Biochemist: The target is a DUF695 domain-containing protein from Barnesiellaceae: MFSNEWFAGESESDKGRIITRGRMFAENGNVSGAFRTRAEMQWKYKGETDGMPSADETEVIDRIMNLLTESLERSNIAILTAIHIGGRQALYVYYTQELQAFSGKVNELLGKLPSLPIQIGATEDPDWTDYKQMLKKFGINH

The starting design is a 64-residue minibinder: SFIKFHQGGQSVAFDVDELEEEKTYEAYKDDEDDDYILYAEAEFYKDDNGKWRVKSLLLMFVPK

Predicted starting complex, target first:
């Protein structure tokens, strides 16, 4: 069962302020160790002058999160660990068992959403090092 | 066999028979009706069972 506990944090980047929604205890869904690939899905939004999303874009960001995460987690393909928002983009961070299945599910569901440039990046992270570094950055103890 | 990635109704594929570890592979799909090219850059590795897996991936649309 995937964690329902989240934290919010703020950081700075070369593109301005970034708001992070991080999942606490996300690794409890990875007892098997099968979720070894860190996959990022980037959705670029138009944004306000400060790079933050408008109210309408925030609603889309939340709709994408709910639609993708429900499908991916119900099918045991991936676990959402964080969302980073700012700089005219929303970056969804998942850990997946199978990148091809992750990519396929993203493609399947995007047909119901506004057409905007989407980028998927991924790299092997079997020890969840990036997730642990995020927790440390925001002072979250495990 | 092929490892395929789909996005925006397009796909790119990598032939597992041609893969080597510690090499970067590129693939693209250029549909003449689109303003973008689907581009992928990937590295692969062979797991303990001899199955090819994705070490890293960048999948994006590139404007023409």
């Amino acid at each position: 069962m995937f964690s329902n506990e989240w934290f919010a944090g703020e950081s700075e980047s070369d593109k301005g302020r970034i708001i992070t929604r991080g999942r606490m205890f996300a690794e409890n869904g990875n007892v098997s160790g099968a979720f070894r690939t860190r996959a990022e899905m980037q959705w670029k939004y138009k944004g306000e002058t400060d790079g933050m999303p408008s109210a309408d874009e925030t609603e889309v960001i939340d709709r994408i999160m709910n639609l993708l995460t429900e499908s991916l987690e119900r099918s045991n393909i991936a676990i959402l660990t964080a969302i980073h928002i700012g700089g005219r983009q929303a970056l969804y961070v998942y850990y997946t068992q199978e990148l091809q299945a992750f990519s396929g599910k993203v493609n399947e569901l995007l047909g119901k959403l506004p057409s905007l440039p989407i980028q998927i990046g991924a790299t092997e992270d079997p020890d969840w090092t990036d997730y642990k570094q995020m927790l440390k950055k925001f002072g979250i103890n495990h | 066999s092929f490892i395929k990635f789909h996005q925006g109704g397009q796909s790119v594929a990598f032939d597992v028979d041609e893969l080597e570890e510690e090499k970067t592979y590129e693939a693209y799909k250029d549909d003449e009706d689109d303003d973008y090219i689907l581009y992928a850059e990937a590295e692969f590795y062979k797991d303990d069972n001899g199955k090819w897996r994705v070490k890293s991936l960048l999948l994006m649309f590139v404007p023409k």

How does it sit on the target?

Structural biologist: It has no reliable placement. Every structure and binding outcome here comes from computation rather than measurement.

Biochemist: Is the K55->L variant a stronger or weaker binder than the starting design?

Structural biologist: Neither, it is predicted to be about on par. With lysine or leucine at this position in binder strand 5, the pose is too uncertain to read contacts from. The starting design stays.

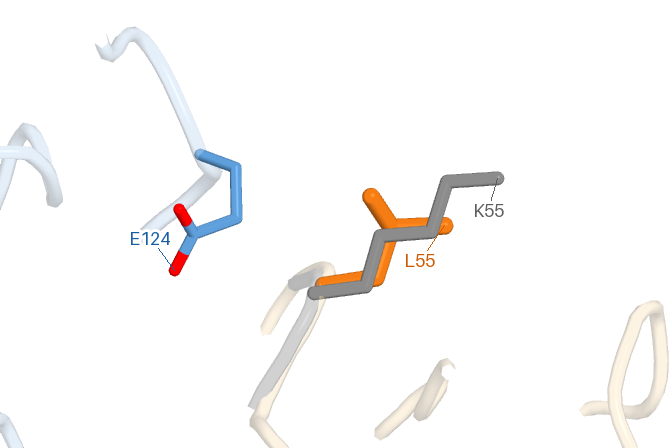
K55->L with target E124; the old side chain is gray, the new one orange and target residues blue. In every panel, a dashed line is a polar contact in that particular model; the discussion ignores those that don't recur across predictions.

Biochemist: Tell me what Q7->L does to affinity.

Structural biologist: It raises predicted affinity. The binder now takes a defined pose, with L7 in strand 1 against V106 on a target helix. That nonpolar surface probably suits leucine better than glutamine's polar amide. This becomes the best design so far.

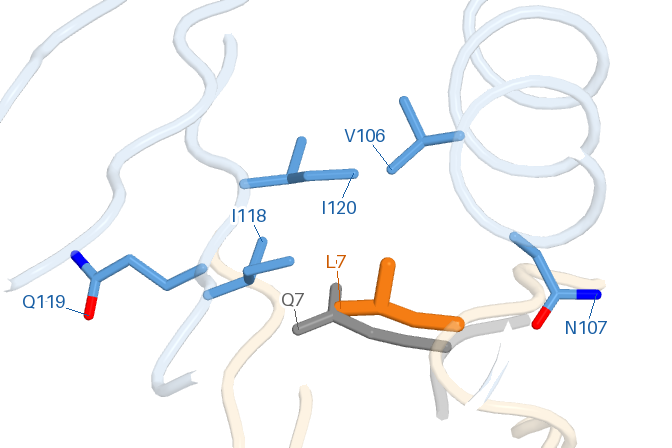
Q7->L with target V106, N107 and I120.

Biochemist: What's the verdict on H6->F with L7->D?

Structural biologist: Unfavourable, with weaker modelled binding. Beforehand, binder H6 lies against target N107 and hydrogen-bonds through its backbone to target S103; afterwards, no dependable pose remains. Aspartate's charge beside target V106 is a plausible cause, but the replacements aren't separated. Neither is kept.

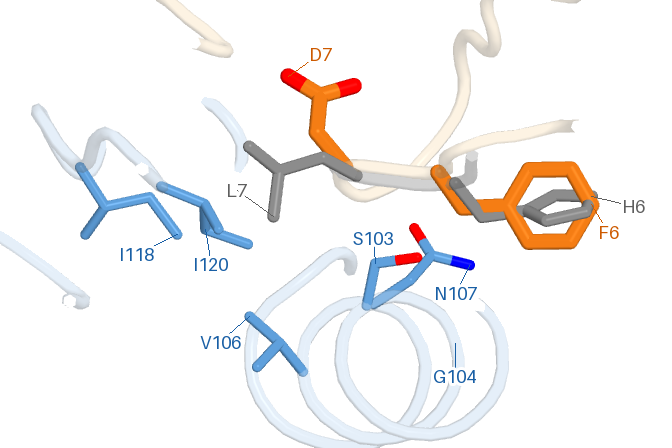
H6->F and L7->D with target S103, V106 and N107.

Biochemist: Tell me if F5->L compromises binding.

Structural biologist: Yes, predicted binding suffers. Either side chain on strand 1 meets target L99 and Q100, and binder L7 even gains contact with target I120. The broader aromatic ring may cover that stretch of helix better, and F5 stays.

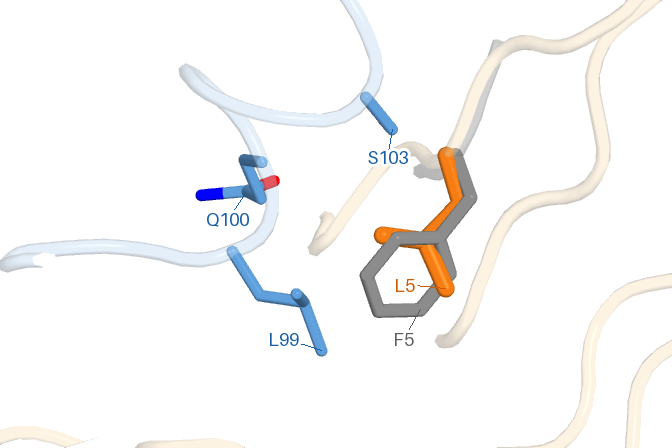
F5->L with target L99, Q100 and S103.

Biochemist: Does the L57->R variant retain less affinity than the best design so far?

Structural biologist: Yes, far less is expected. Binder L57, in strand 5, touches target L99 and pairs backbone to backbone with target A122. With arginine the placement becomes uncertain, probably because a long, charged side chain fits poorly there. It is dropped.

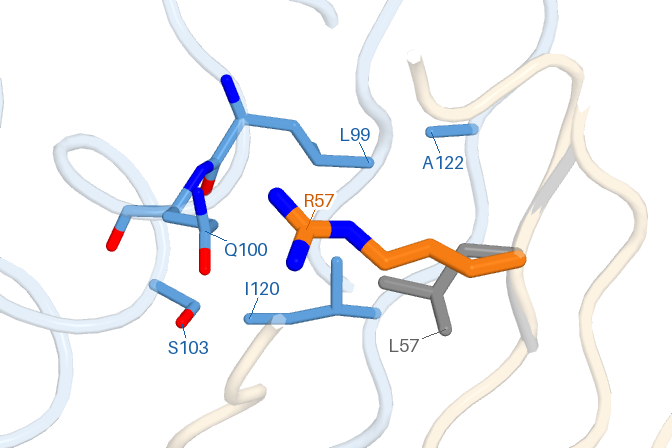
L57->R laid onto the earlier design's pose, with target L99 and A122.

Biochemist: Is L57->A stronger or weaker?

Structural biologist: Much stronger, by prediction. Alanine gives up target L99 but keeps the backbone bond to A122. Meanwhile binder L7 reaches target I120, and binder K51 forms a salt bridge with target E98. A smaller side chain may let the whole binder seat better. This is now the best design so far.

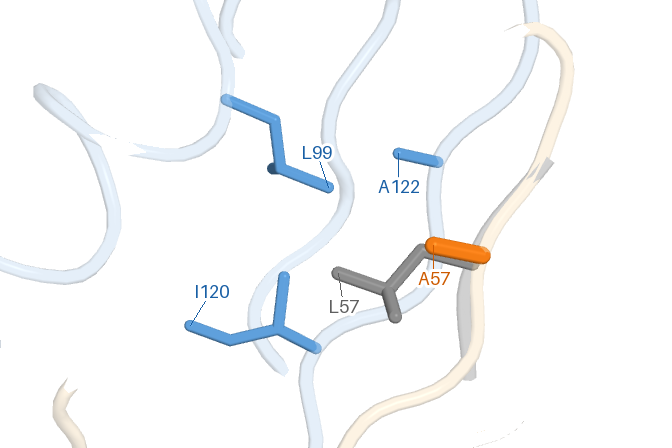
L57->A with target L99, I120 and A122.

Biochemist: What does A57->V do to affinity?

Structural biologist: It lowers computed affinity sharply. Valine keeps the backbone bond and restores contact with target L99, but binder K51 loses its salt bridge and binder R53 its hydrogen bond to the backbone of target Q97. Even modest bulk seems to disturb the seating, so A57 stays.

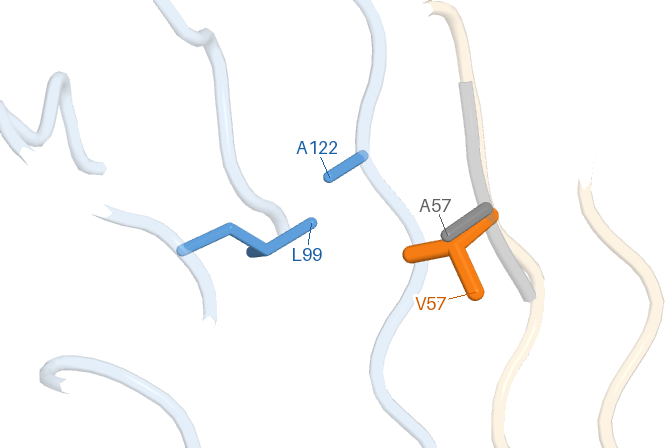
A57->V with target L99 and A122.

Biochemist: What's the verdict on K55->L in this background?

Structural biologist: Neutral, with predicted binding about unchanged. Both residues pair with the backbone of target E124, a bond that needs no particular side chain. Leucine adds packing against E124 without evident benefit, so K55 remains.

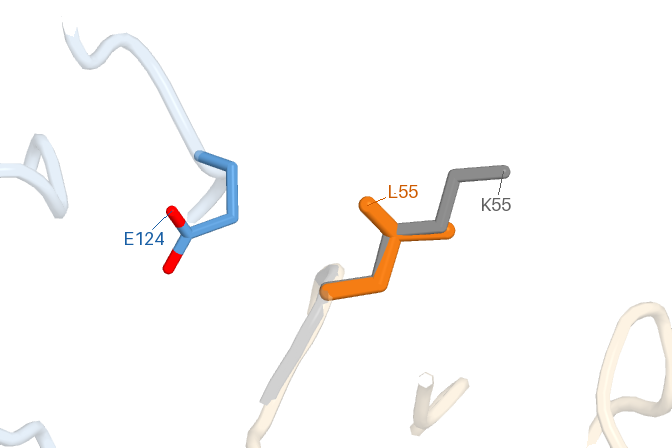
K55->L with target E124.

Biochemist: Tell me if L59->A compromises binding.

Structural biologist: Yes, severely in the model. L59, in binder strand 5, both pairs with the backbone of target I120 and rests against that residue. Alanine leaves no trustworthy pose, suggesting that hydrophobic packing helps hold the strands together. L59 stays.

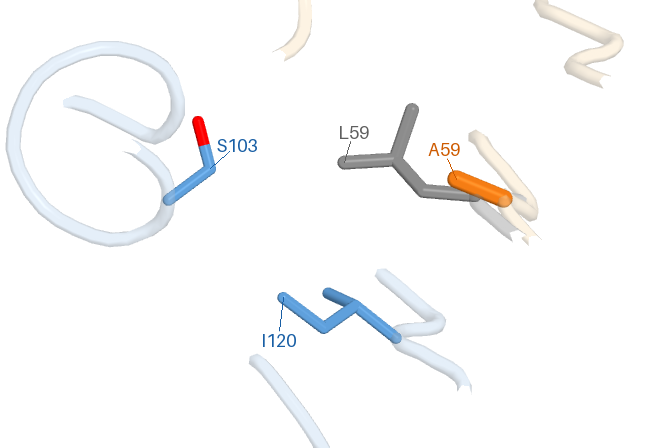
L59->A with target S103 and I120.

Biochemist: Does H6->Y with A57->L retain less affinity?

Structural biologist: Yes, far less is predicted. Binder Y6 still touches target N107 but loses the backbone bond to S103. Binder L57 regains target L99, and binder K4 adds a backbone bond to target Q100, yet binder L7 loses its packing and K51 its salt bridge. That fits the earlier cost of bulk at 57, though tyrosine may contribute. Both are dropped.

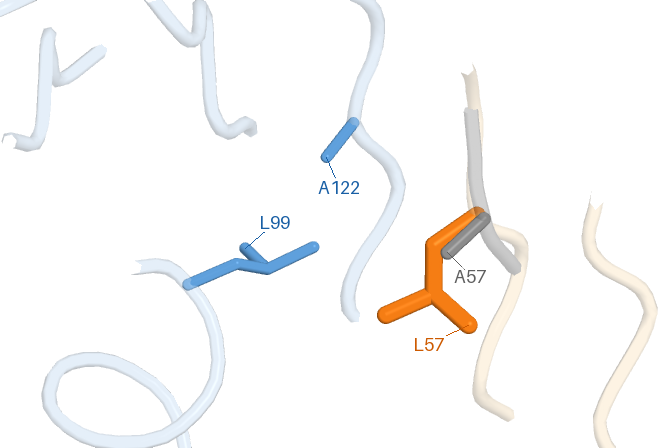
A57->L with target L99 and A122.

Biochemist: Is H6->Y with F61->Y stronger or weaker?

Structural biologist: Much weaker, as modelled. Binder Y6 keeps histidine's contacts and adds target G104, but binder L7 loses target V106. Either ring at 61, in strand 5, only grazes target I118. This step cannot divide the blame, and neither replacement is kept.

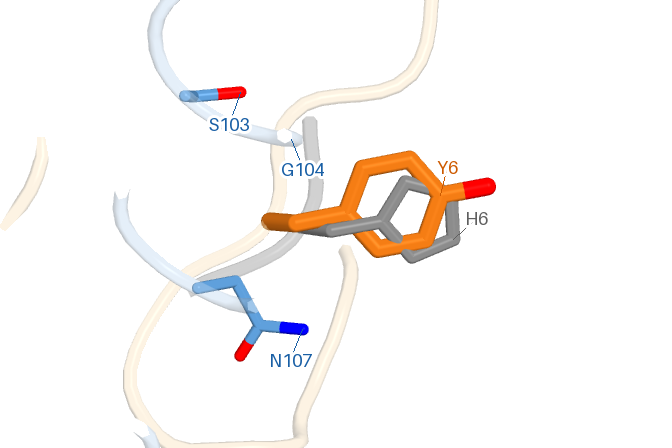
H6->Y with target S103, G104 and N107.

Biochemist: Tell me what L7->P does to affinity.

Structural biologist: It greatly lowers expected affinity. Leucine spans target V106 on the helix and I120 on the strand, whereas the proline variant finds no settled position. Proline has less reach and no backbone NH, so it may also distort strand 1. L7 stays.

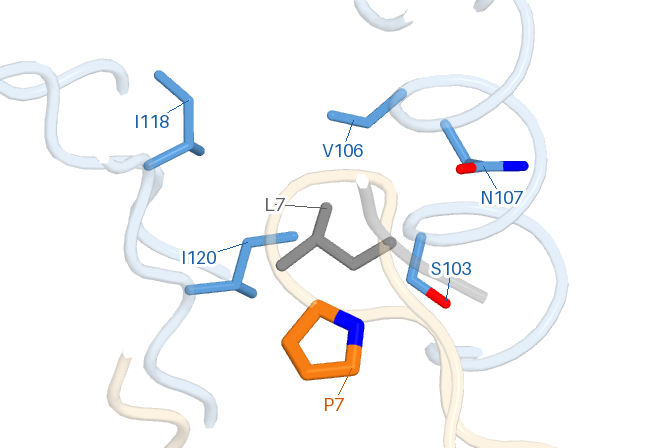
L7->P laid onto the earlier design's pose, with target V106 and I120.

Biochemist: What's the verdict on F5->V?

Structural biologist: Unfavourable, with weaker predicted binding. Valine still meets target L99 and Q100, but other contacts shift. Binder H6 gains target G104, and binder R53 gains target R36 and a salt bridge to E98, while binder L7 and L59 lose packing on target V106 and I120, respectively. Again a smaller side chain seems a poor substitute for the ring, and F5 stays.

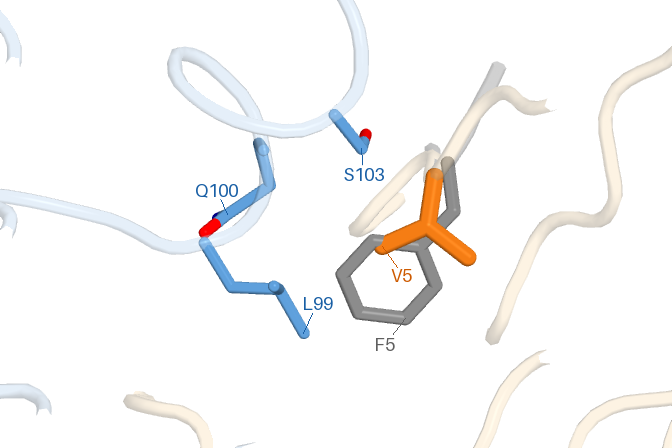
F5->V with target L99, Q100 and S103.

Biochemist: Does M60->H compromise binding?

Structural biologist: Yes, the computed loss is large. Histidine, in strand 5, keeps methionine's contact with target Q119 and adds a hydrogen bond to it. Binder F61 gains packing and backbone pairing with target I118, and binder L7 touches target N107. These gains don't explain the result. M60 stays.

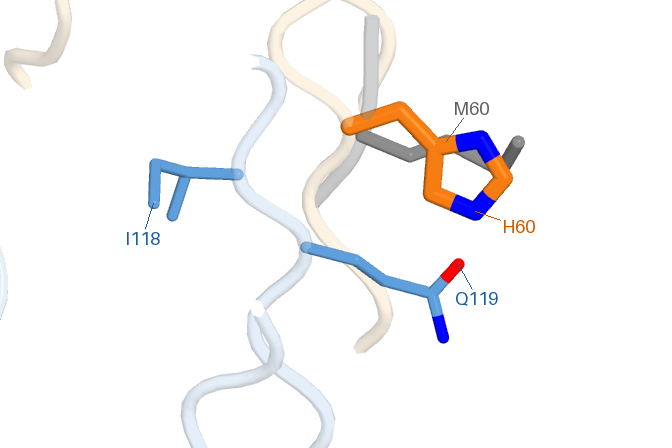
M60->H with target I118 and Q119.

Biochemist: Does the G8->N variant retain less affinity?

Structural biologist: Yes, much less, by prediction. This binder loop position keeps its backbone bond to target N107, and asparagine adds contact with target K112 and a hydrogen bond to the backbone of target L113. The contacts don't account for the loss; perhaps the loop needs backbone angles that favour glycine. G8 stays.

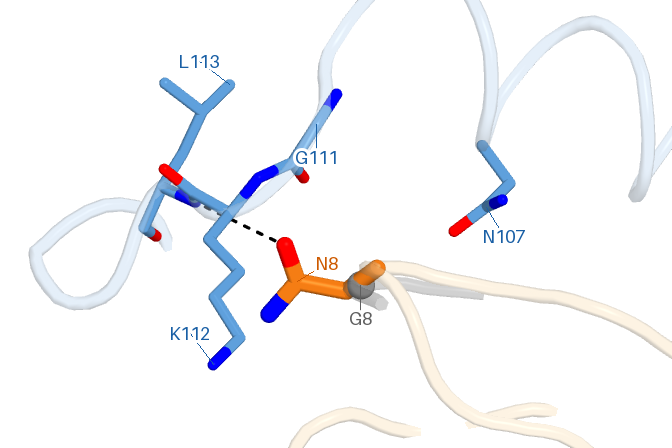
G8->N with target N107, K112 and L113.

Biochemist: Is K29->P with V54->P stronger or weaker than the best design so far?

Structural biologist: Stronger in the model, and both are carried forward. At 54, in strand 5, valine touches target L99, while proline also reaches Q100. Binder loop position 29 makes no lasting target contact either way. Added packing or a stiffer backbone could help, but neither replacement can be credited alone.

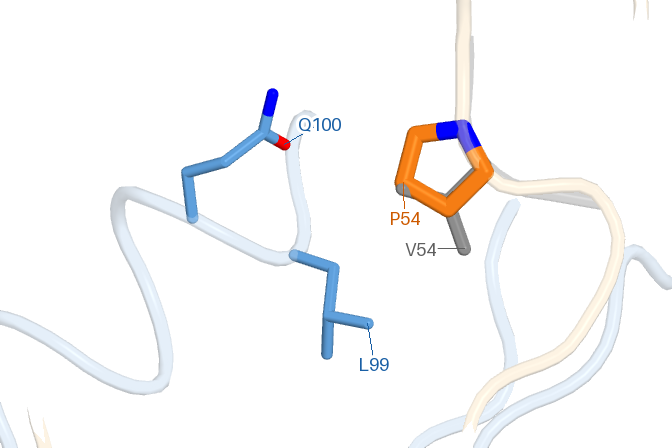
V54->P with target L99 and Q100.

Biochemist: What does G9->S do to affinity?

Structural biologist: It lowers predicted affinity steeply. Glycine's backbone bond from the binder loop to target N107 disappears, and serine makes no consistent contact. Binder H6 also loses its bond to target S103, and binder L7 leaves target V106 and I120. A reshaped loop may displace strand 1. G9 stays.

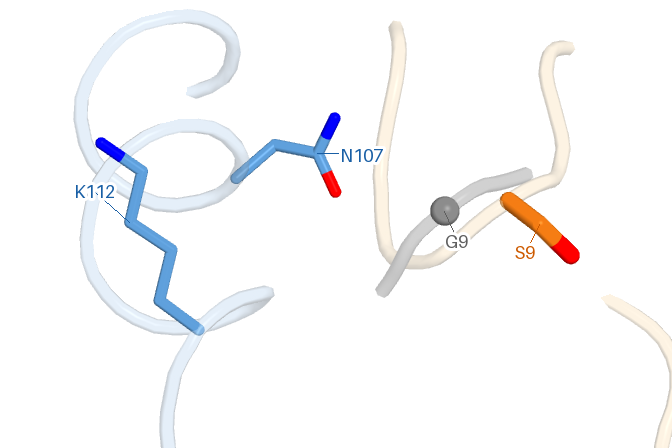
G9->S with target N107 and K112.

Biochemist: What's the verdict on Q10->I?

Structural biologist: Unfavourable: modelled binding weakens. Either residue, in binder strand 2, only brushes target N107. Binder K4 and F61 gain backbone bonds to target Q100 and I118, but binder D34 loses its salt bridge to target K112, and binder L59 its packing on target I120. The effect looks indirect, and Q10 stays.

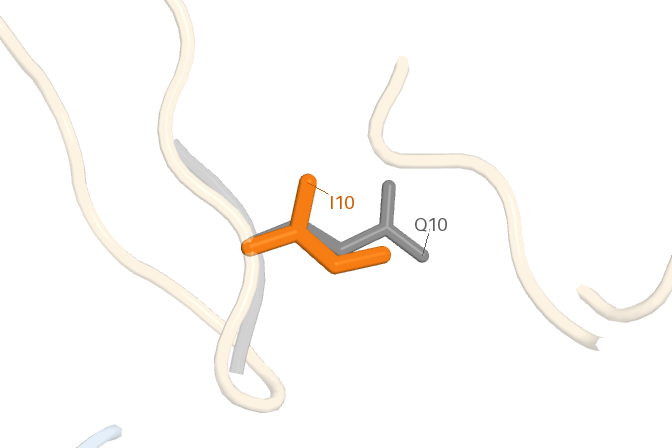
Q10->I, with no target residue close enough to be drawn.

Biochemist: Tell me if F61->K compromises binding.

Structural biologist: Yes, heavily, according to the prediction. Phenylalanine skims target I118, and lysine skims L116 and I118, but binder D34 loses its salt bridge to target K112. The added positive charge might disturb that pair, though the slight direct contacts explain little. F61 stays.

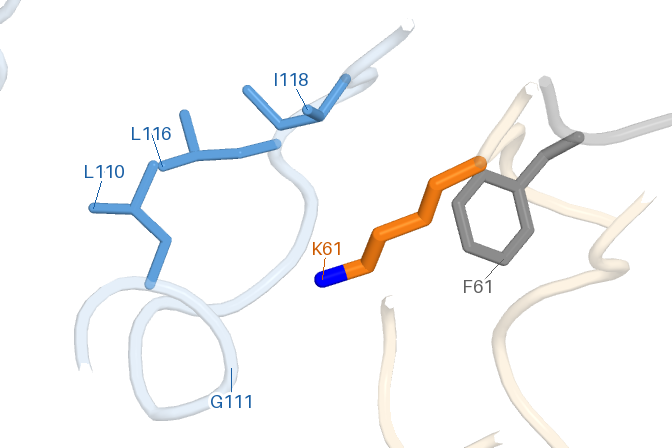
F61->K with target L116 and I118.

Biochemist: Which design is best overall?

Structural biologist: The one carrying Q7->L, K29->P, V54->P and L57->A, which has a confidently modelled interface and is predicted to bind far better than the start: SFIKFHLGGQSVAFDVDELEEEKTYEAYPDDEDDDYILYAEAEFYKDDNGKWRPKSALLMFVPK

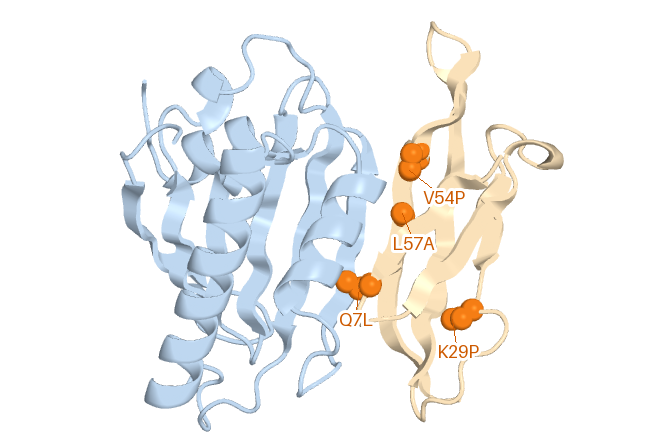
The final complex, with the target pale blue, the binder pale orange and side chains that differ from the start as orange spheres.

Biochemist: So what does this target want from a binder?

Structural biologist: The predictions favour backbone pairing along its strand, with binder K55, A57 and L59 opposite target E124, A122 and I120. Position 55 accepts lysine or leucine, 57 does best with small alanine, 59 needs hydrophobic bulk, and 60 prefers methionine to histidine.

Along the target helix, they favour an aromatic ring at binder position 5, leucine at 7 spanning target V106 and I120, and glycines at 8 and 9 offering their backbones to target N107. Binder D34 and K51 supply charges complementary to target K112 and E98, and the prolines at 29 and 54 are favoured as a pair.

They argue against enlarging binder position 57, shrinking 5 or 59, replacing those glycines, or placing proline at 7, isoleucine at 10 or lysine at 61. An added contact is no guarantee of better predicted binding, so judge each replacement by how the whole interface responds.